# Nanobody mutations against a HicB family antitoxin

The target is a type II toxin-antitoxin system HicB family antitoxin from Pseudomonadota.

Target sequence, possibly one domain of the protein: MFDYPVTLTPDDGSVLVTFADVPEAITFGINEEDALSKAVDALETGLSFYVDAGKPLPLASQAATGQKTVRPSALELPRLNAYQALTEQGVK

Starting nanobody, numbered sequentially along the chain: EVQLLESGGGLVQPGGSLRLSCAASGRTSSKLAMGWFRQAPGKGREFVATILWSRGYTYYGDSVKGRFTISRDNSKNTAYLQMNSLRAEDTAVYYCAAADDVVSPLMRESRYDYWGQGTQVTVSS

This is the structural model for those sequences.
């Protein structure tokens, strides 16, 4: 599943977006709603690093109760699903 | 707008240590990211490490995790790269890089707007 837990941290008038499972995915929003909107792009961009390197995608941890999750866009999900299936079968 | 002054390169034996410094001057923001990339002869630039000024979050390339430590001194606007357990494959020109507005992924050189001139690190027996 590609529902990654997201951490939103207030930071000097902005909101920092981080993903414990995808350290490469990071951005800022001007508030929480903006941060969640930008989190999708940050996640997709961070995951692209793994695809570009031929590495297995990070597995999504279970979100804590009340913790928000972010998933890739509907445009990107089919590609990521196909990539993950190939790497799980050991086919490159 | 941001200028980077690098220092600390040199020649060291395998297993040795070296510390690089990068001082930022000019306009900076609380969202500043500073880090290093390296370029071995005939290769593209490889991500080494970066630190976010905001909360001191650090990110490392796979090849250096556990051996290199990036840190910062806010009073001097300076980042440091402590390189331990150096190997021949660490030989490269190390470039300090900075970005005013952090946008993922921090491991891609295209995200960094400001660059130092590079310092040579040579690991040779």
């Amino acid at each position: 599943m590609f529902d990654y837990p997201v951490t939103l941290t207030p930071d000097d008038g902005s909101v920092l977006v981080t993903f414990a499972d995808v350290p490469e995915a990071i951005t800022f929003g001007i508030n929480e709603e903006d941060a969640l909107s930008k989190a999708v792009d940050a996640l997709e961009t961070g995951l692209s690093f793994y695809v570009d390197a031929g590495k297995p995608l990070p597995l999504a941890s279970q979100a804590a109760t009340g913790q928000k999750t972010v998933r890739p866009s509907a445009l990107e999900l089919p590609r990521l699903n196909a990539y993950q299936a190939l790497t799980e079968q050991g086919v490159k | 707008e941001v200028q980077l002054l690098e220092s600390g390169g040199g020649l060291v034996q395998p297993g040795g240590s070296l510390r690089l410094s990068c001082a930022a001057s000019g306009r900076t923001s609380s969202k500043l990211a500073m880090g290093w990339f390296r370029q071995a002869p005939g290769k593209g630039r490889e991500f080494v490490a970066t630190i976010l000024w905001s909360r001191g979050y650090t990110y490392y390339g796979d090849s250096v995790k556990g051996r290199f430590t990036i840190s910062r001194d806010n009073s001097k606007n300076t980042a440091y790269l402590q390189m331990n357990s150096l190997r021949a494959e660490d030989t490269a020109v190390y470039y300090c890089a900075a970005a005013d507005d952090v946008v993922s992924p921090l491991m891609r050189e295209s995200r960094y707007d400001y660059w130092g001139q590079g310092t040579q690190v040579t690991v040779s027996s």

All structures and binding outcomes here are computed predictions, and none is measured in an experiment.

## Trial 1: L52I+V102I+L106R

L52I+V102I+L106R is predicted to weaken binding relative to the starting nanobody, which remains the working design. Originally, the nanobody's L52 (CDR2) and L106 (CDR3) both rest against target I26, while its V102 (CDR3) only grazes target I26, T27 and F28. All three mutations thus alter the surroundings of one hydrophobic target side chain. The variant has no reliable pose, so the cause cannot be located.

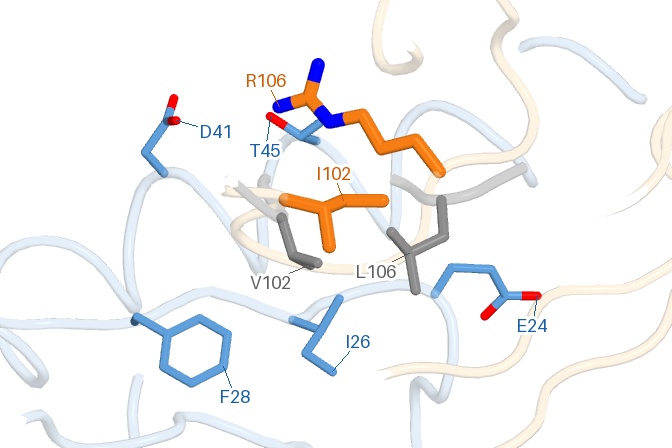
L106R and V102I, laid onto the earlier pose, with old side chains in gray, new ones in orange and target E24, I26, F28, D41 and T45 in blue. Each close-up shows one of several predicted models, with close polar atoms joined by dashes; the text follows the consensus of the predictions, so the two can differ.

## Trial 2: L52Y+S54G+P105L

The predicted effect of L52Y+S54G+P105L is negative, and the working design stays. Tyrosine adds bulk where L52 meets target I26. Glycine removes the S54 side chain, which hydrogen-bonds to target D11 and touches target F28. Leucine replaces the rigid P105 beside target T45. Any of these could matter, and the modelled complex is too uncertain to say which.

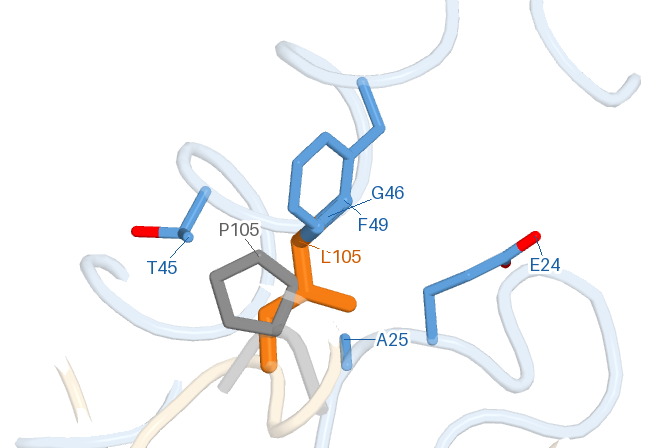
P105L near target E24, A25, T45, G46 and F49.

## Trial 3: V103I+P105L+L106R

V103I+P105L+L106R is predicted to strengthen binding greatly and becomes the working design. CDR3 rearranges its contacts. V103 only brushed target I26, whereas the larger I103 reaches target T45, previously the partner of P105. L105 lies against target E24 and I26 and forms a backbone-to-backbone hydrogen bond with E24. Proline lacks an amide hydrogen, so replacing it may enable that bond. Position 106 leaves target I26, and its arginine settles against target E24 and F49, a suitable setting for a long side chain with a positive tip.

CDR2 shifts too. L52 moves from target I26 to F28, Y57 picks up target I26, and Y59 gains a hydrogen bond to target E24. S54 loses its bond to target D11, and R55 its contact with target T9.

No single mutation can take the credit. P105L and L106R each appeared in an unfavorable combination earlier, so their company evidently matters.

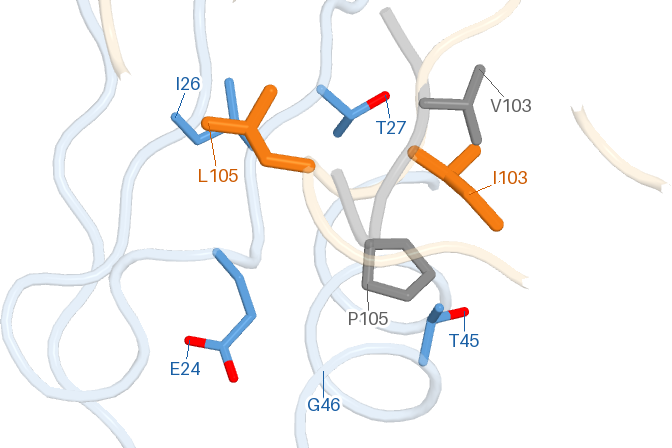
V103I and P105L with target E24, I26, T27, T45 and G46.

## Trial 4: Y112V

Y112V leaves predicted binding essentially unchanged and is not kept. Neither side chain at this CDR3 position makes lasting contact with the target. Elsewhere, L52 regains target I26 and R108 hydrogen-bonds to target S48, while I103 and S104 lose touch with target T45. These shifts may offset each other.

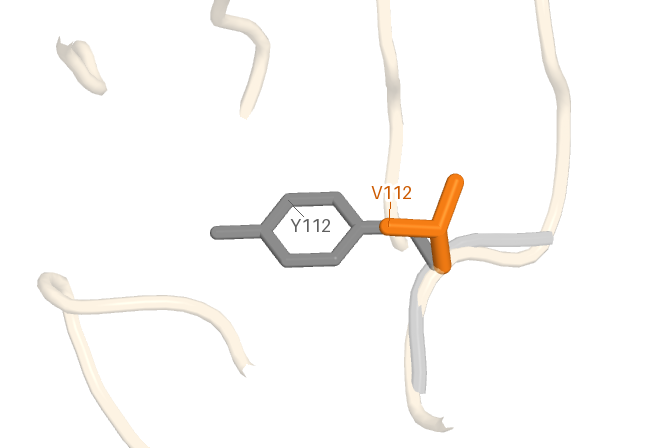
Y112V, with no target residue close enough to draw.

## Trial 5: L105K+R106K+R108Q

For L105K+R106K+R108Q, the predicted effect is strongly negative, and no credible pose emerges. Lysine brings charge to where L105 covers target I26. At 106, it keeps the charge but lacks arginine's flat guanidinium group. Neutral glutamine cannot reproduce the salt bridge from R108, which also leans on target F49, to target D52. Each loss is plausible, but none is isolated.

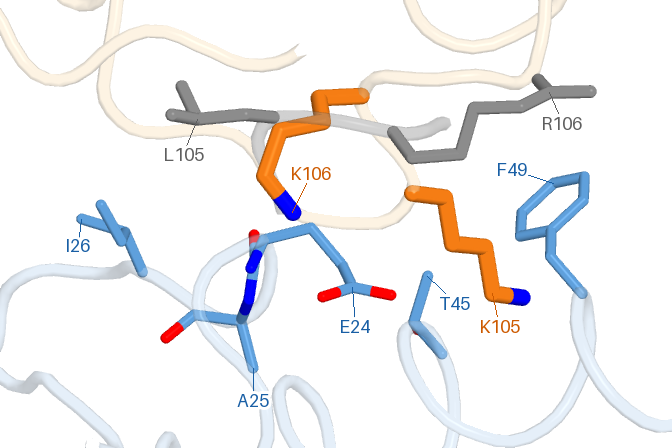
L105K and R106K, laid onto the earlier pose, near target E24, A25, I26, T45 and F49.

## Trial 6: A99D

A99D alone is predicted to weaken binding severely, leaving the complex without a dependable pose. A99 has no consistent target contact, so the interface does not explain this. It sits near the base of CDR3, directly before the nanobody's D100 and D101, and another negative charge might distort the loop.

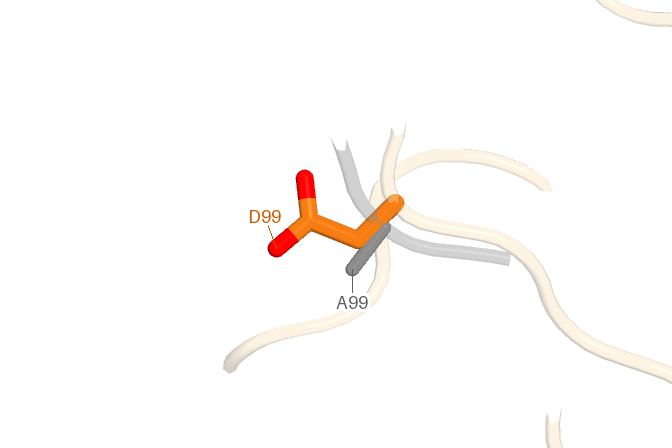
A99D, laid onto the earlier pose, with no target residue within drawing range.

## Trial 7: K31Y+L105Y+M107L

A large negative effect is predicted for K31Y+L105Y+M107L. In the working design, K31 of CDR1 hydrogen-bonds to target S14 and touches target F28, L105 fits against target E24 and I26, and M107 just skims target F49. The tyrosines could disrupt the first two sites, but with no trustworthy pose the mutations cannot be separated.

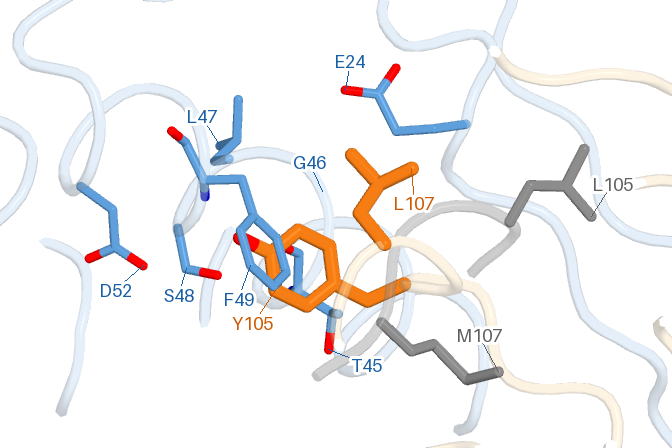
L105Y and M107L, laid onto the earlier pose, near target E24, T45, S48, F49 and D52.

## Trial 8: W53L

W53L is predicted to strengthen binding and joins the working design. Neither tryptophan nor leucine at this CDR2 position holds a contact with the target, and the only change is the loss of the hydrogen bond from Y59 to target E24. The contacts therefore do not explain the gain. Perhaps the smaller side chain lets CDR2 settle more favorably.

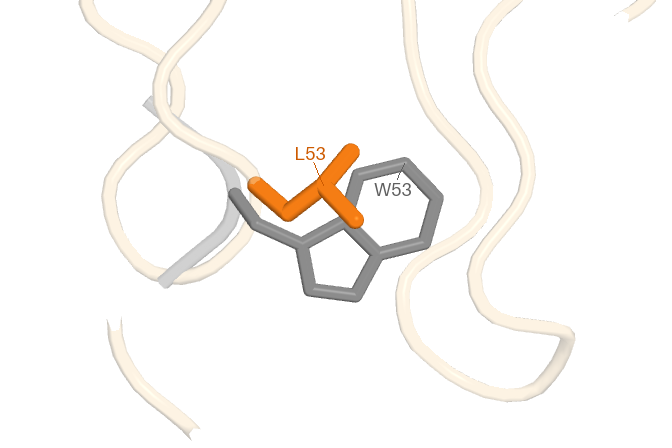
W53L, with no target residue near enough to show.

## Trial 9: L52I+Y57E+A99D

L52I+Y57E+A99D has a strongly negative predicted effect and gives no convincing pose. L52 had been touching target F28, and Y57 covering target L16 and I26, a hydrophobic surface ill suited to glutamate. However, A99D was already very unfavorable alone, so this trial says little about the other two mutations.

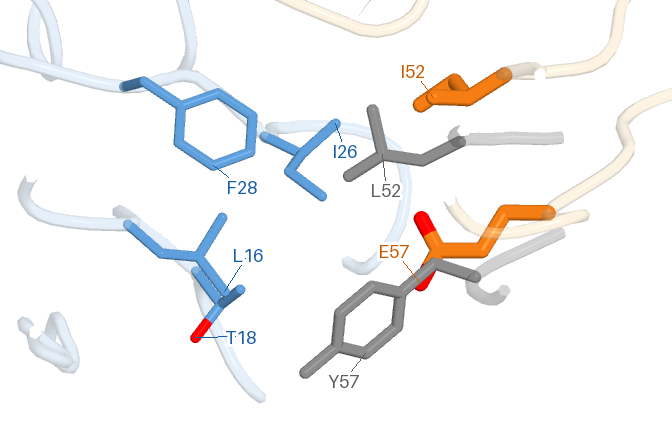
Y57E and L52I beside target L16, T18, I26 and F28.

## Trial 10: D100E

The predicted effect of D100E is neutral, and D100 stays. The mutation lengthens a CDR3 side chain while preserving its charge, and neither version engages the target persistently. Unlike A99D next door, it adds no new charge to the loop.

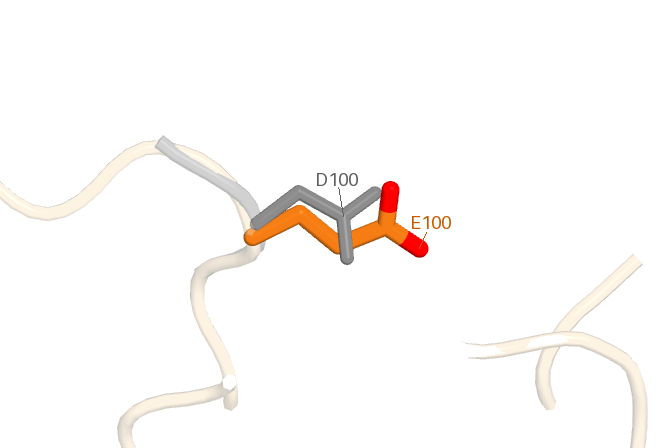
D100E, with no target residue close enough to draw.

## Trial 11: R106I

R106I is predicted to weaken binding sharply, and the pose becomes unreliable. This single mutation shows that R106 matters in the working design. Arginine lies against the target's acidic E24 and aromatic F49, and a shorter, uncharged isoleucine probably cannot complement both.

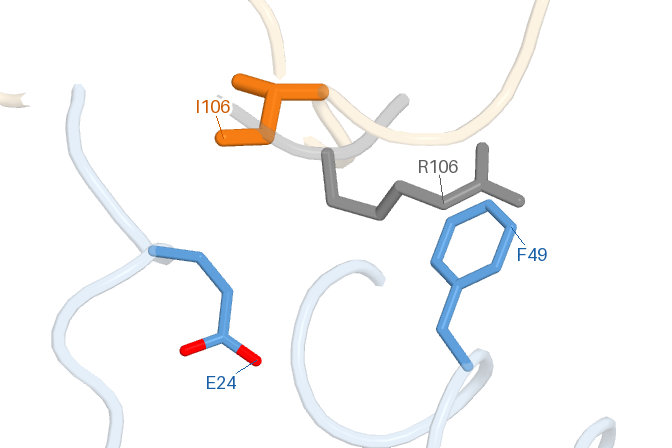
R106I, laid onto the earlier pose, beside target E24 and F49.

## Trial 12: S54L

With S54L, the predicted effect is negative, so serine is retained. S54 now only grazes target F28. Leucine makes fuller contact with target F28 and D11, and Y57 also reaches target T18. Added contact is evidently not enough. One possible cost is that a nonpolar side chain screens the carboxylate of target D11 from water or polar partners.

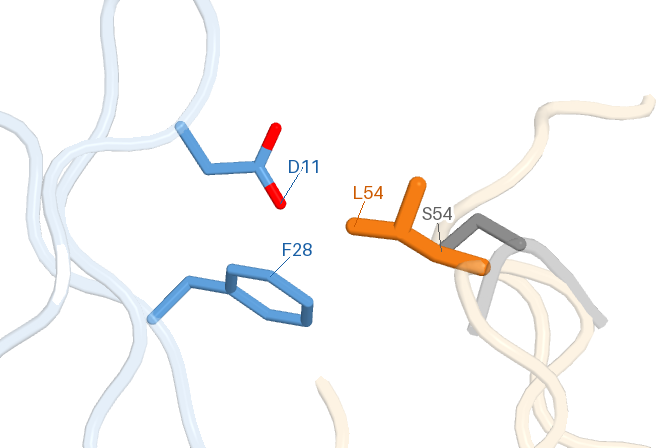
S54L next to target D11 and F28.

## Trial 13: Y59W

Y59W is predicted to weaken binding greatly, with no well-defined complex. The Y59 ring in CDR2 rests against target E24. Tryptophan is also aromatic, but its fused rings may be too wide beside a target residue that CDR3 also holds.

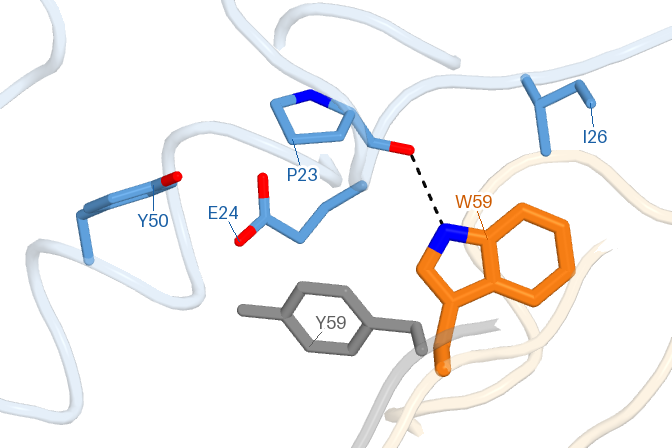
Y59W near target P23, E24, I26 and Y50.

## Trial 14: L52I+Y57E+V102I

The predicted effect of L52I+Y57E+V102I is large and negative, again without a reliable pose. In the working design, L52 and V102 both touch target F28, and the V102 backbone hydrogen-bonds to target T27. The isoleucines reshape that corner, while glutamate puts charge where Y57 covers target L16 and I26. A99D is absent this time, but the three mutations remain confounded.

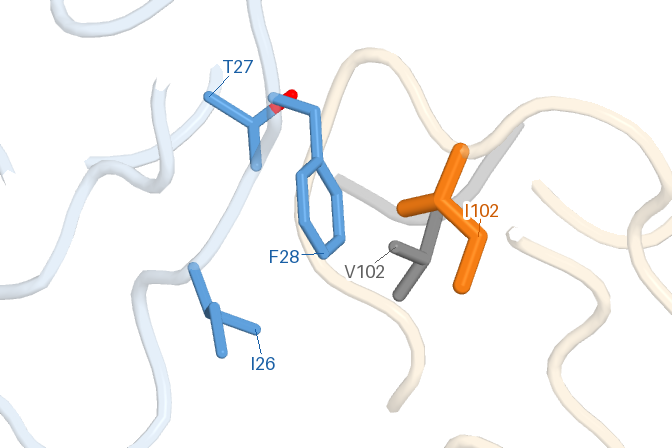
V102I beside target I26, T27 and F28.

## Trial 15: Y57F

Y57F makes no clear difference to predicted binding and is not adopted. Phenylalanine keeps the contact with target I26 but loses target L16, while R108 gains a hydrogen bond to target S48. The hydroxyl appears dispensable, suggesting that the ring does the useful work.

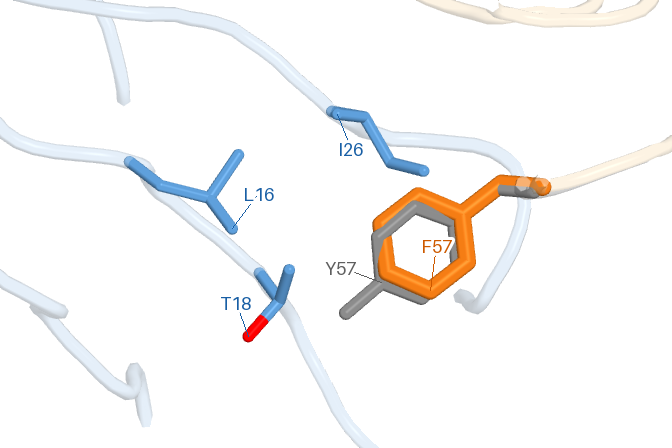
Y57F with target L16, T18 and I26.

## Trial 16: R106V

R106V is predicted to weaken binding substantially, and no dependable pose remains. Like isoleucine, valine is short, branched and uncharged. The repeated result supports the inference that the site between target E24 and F49 needs arginine's reach, its charge or both.

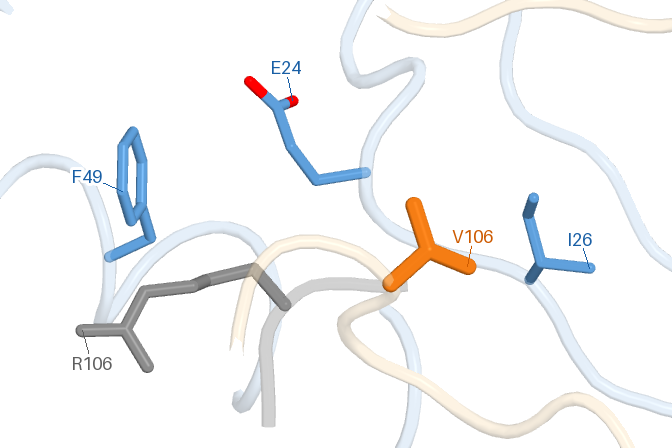
R106V, laid onto the earlier pose, near target E24, I26 and F49.

## Trial 17: I103V+L105P+R106L

I103V+L105P+R106L carries a strongly negative predicted effect, with an uncertain pose. It restores the original CDR3 while keeping W53L. That removes the side chains linking I103 to target T45, L105 to target E24 and I26, and R106 to target E24 and F49. Proline also cannot donate a backbone hydrogen bond. W53L therefore does not substitute for the CDR3 mutations.

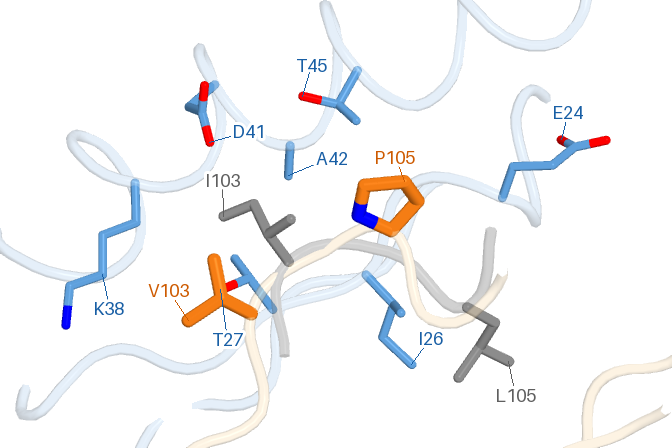
I103V and L105P with target residues including E24, I26, T27, A42 and T45.

## Trial 18: Y59F

Predicted binding is about the same with Y59F, so tyrosine stays. Phenylalanine rests against target E24 just as tyrosine does. Set beside Y59W, this suggests that ring size matters more than the hydroxyl.

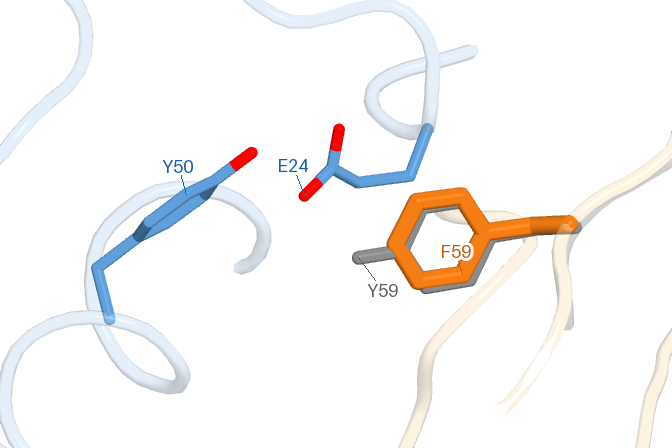
Y59F beside target E24 and Y50.

## Trial 19: L52R+L105Y+R106L

L52R+L105Y+R106L is predicted to weaken binding greatly, and the complex cannot be placed with confidence. The mutations put charge where L52 meets target F28, add bulk where L105 meets target E24 and I26, and take R106 away from target E24 and F49. Given trials 11 and 16, losing that arginine could be enough.

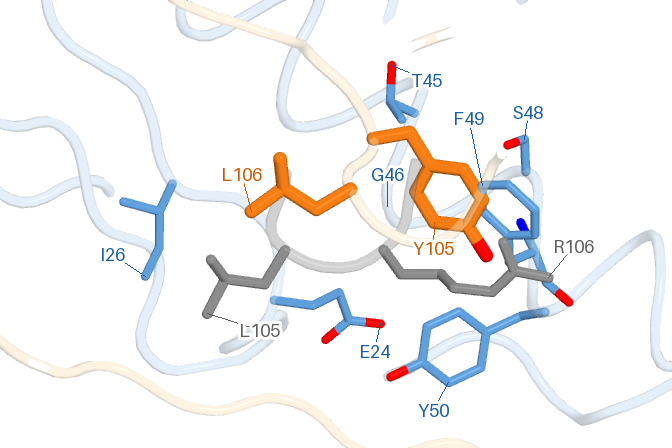
L105Y and R106L, laid onto the earlier pose, near target E24, I26, T45, F49 and Y50.

## What this target favors

The best design carries W53L+V103I+P105L+L106R. It is predicted to bind much more strongly than the starting nanobody, though its modelled interface is only moderately confident.

Final sequence: EVQLLESGGGLVQPGGSLRLSCAASGRTSSKLAMGWFRQAPGKGREFVATILLSRGYTYYGDSVKGRFTISRDNSKNTAYLQMNSLRAEDTAVYYCAAADDVISLRMRESRYDYWGQGTQVTVSS

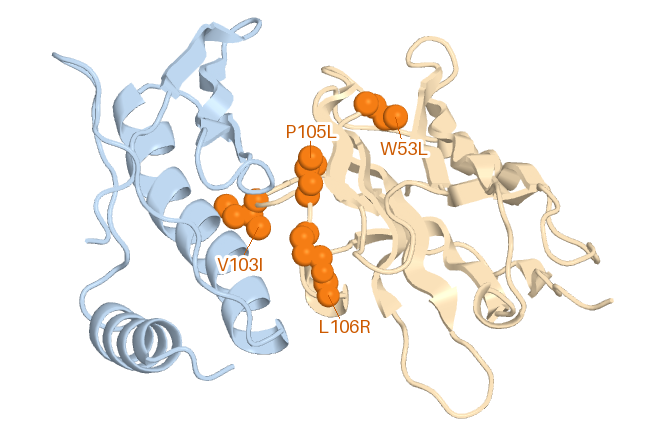
The final complex, with the target in pale blue, the nanobody in pale orange and the side chains that differ from the start as orange spheres.

The predictions favor a CDR3 that lies along target E24 to F28, with backbone hydrogen bonds from V102 to target T27, S104 to target I26, and L105 to target E24. They favor aliphatic side chains at 103, against target T45, and at 105, against target I26, although I103 and L105 are supported only in combination. The clearest single preference is for arginine at 106, beside target E24 and F49.

In CDR2, the predictions favor tyrosine or phenylalanine at 57 and 59, serine over leucine at 54, and leucine over tryptophan at 53. L52 and K31 flank target F28, with K31 also bonding to target S14, but neither is tested alone. Salt bridges complete the modelled interface, joining the nanobody's R55, D62, R108 and R111 to the target's D11, K55, D52 and D41, respectively. Their individual worth is unknown.

The predictions argue against short hydrophobic residues at 106, tryptophan at 59, leucine at 54 and aspartate at 99. Positions off the interface also deserve care: Y112V and D100E are tolerated, but mutations at 53 and 99 shift predicted binding even though the original residues make no lasting target contact.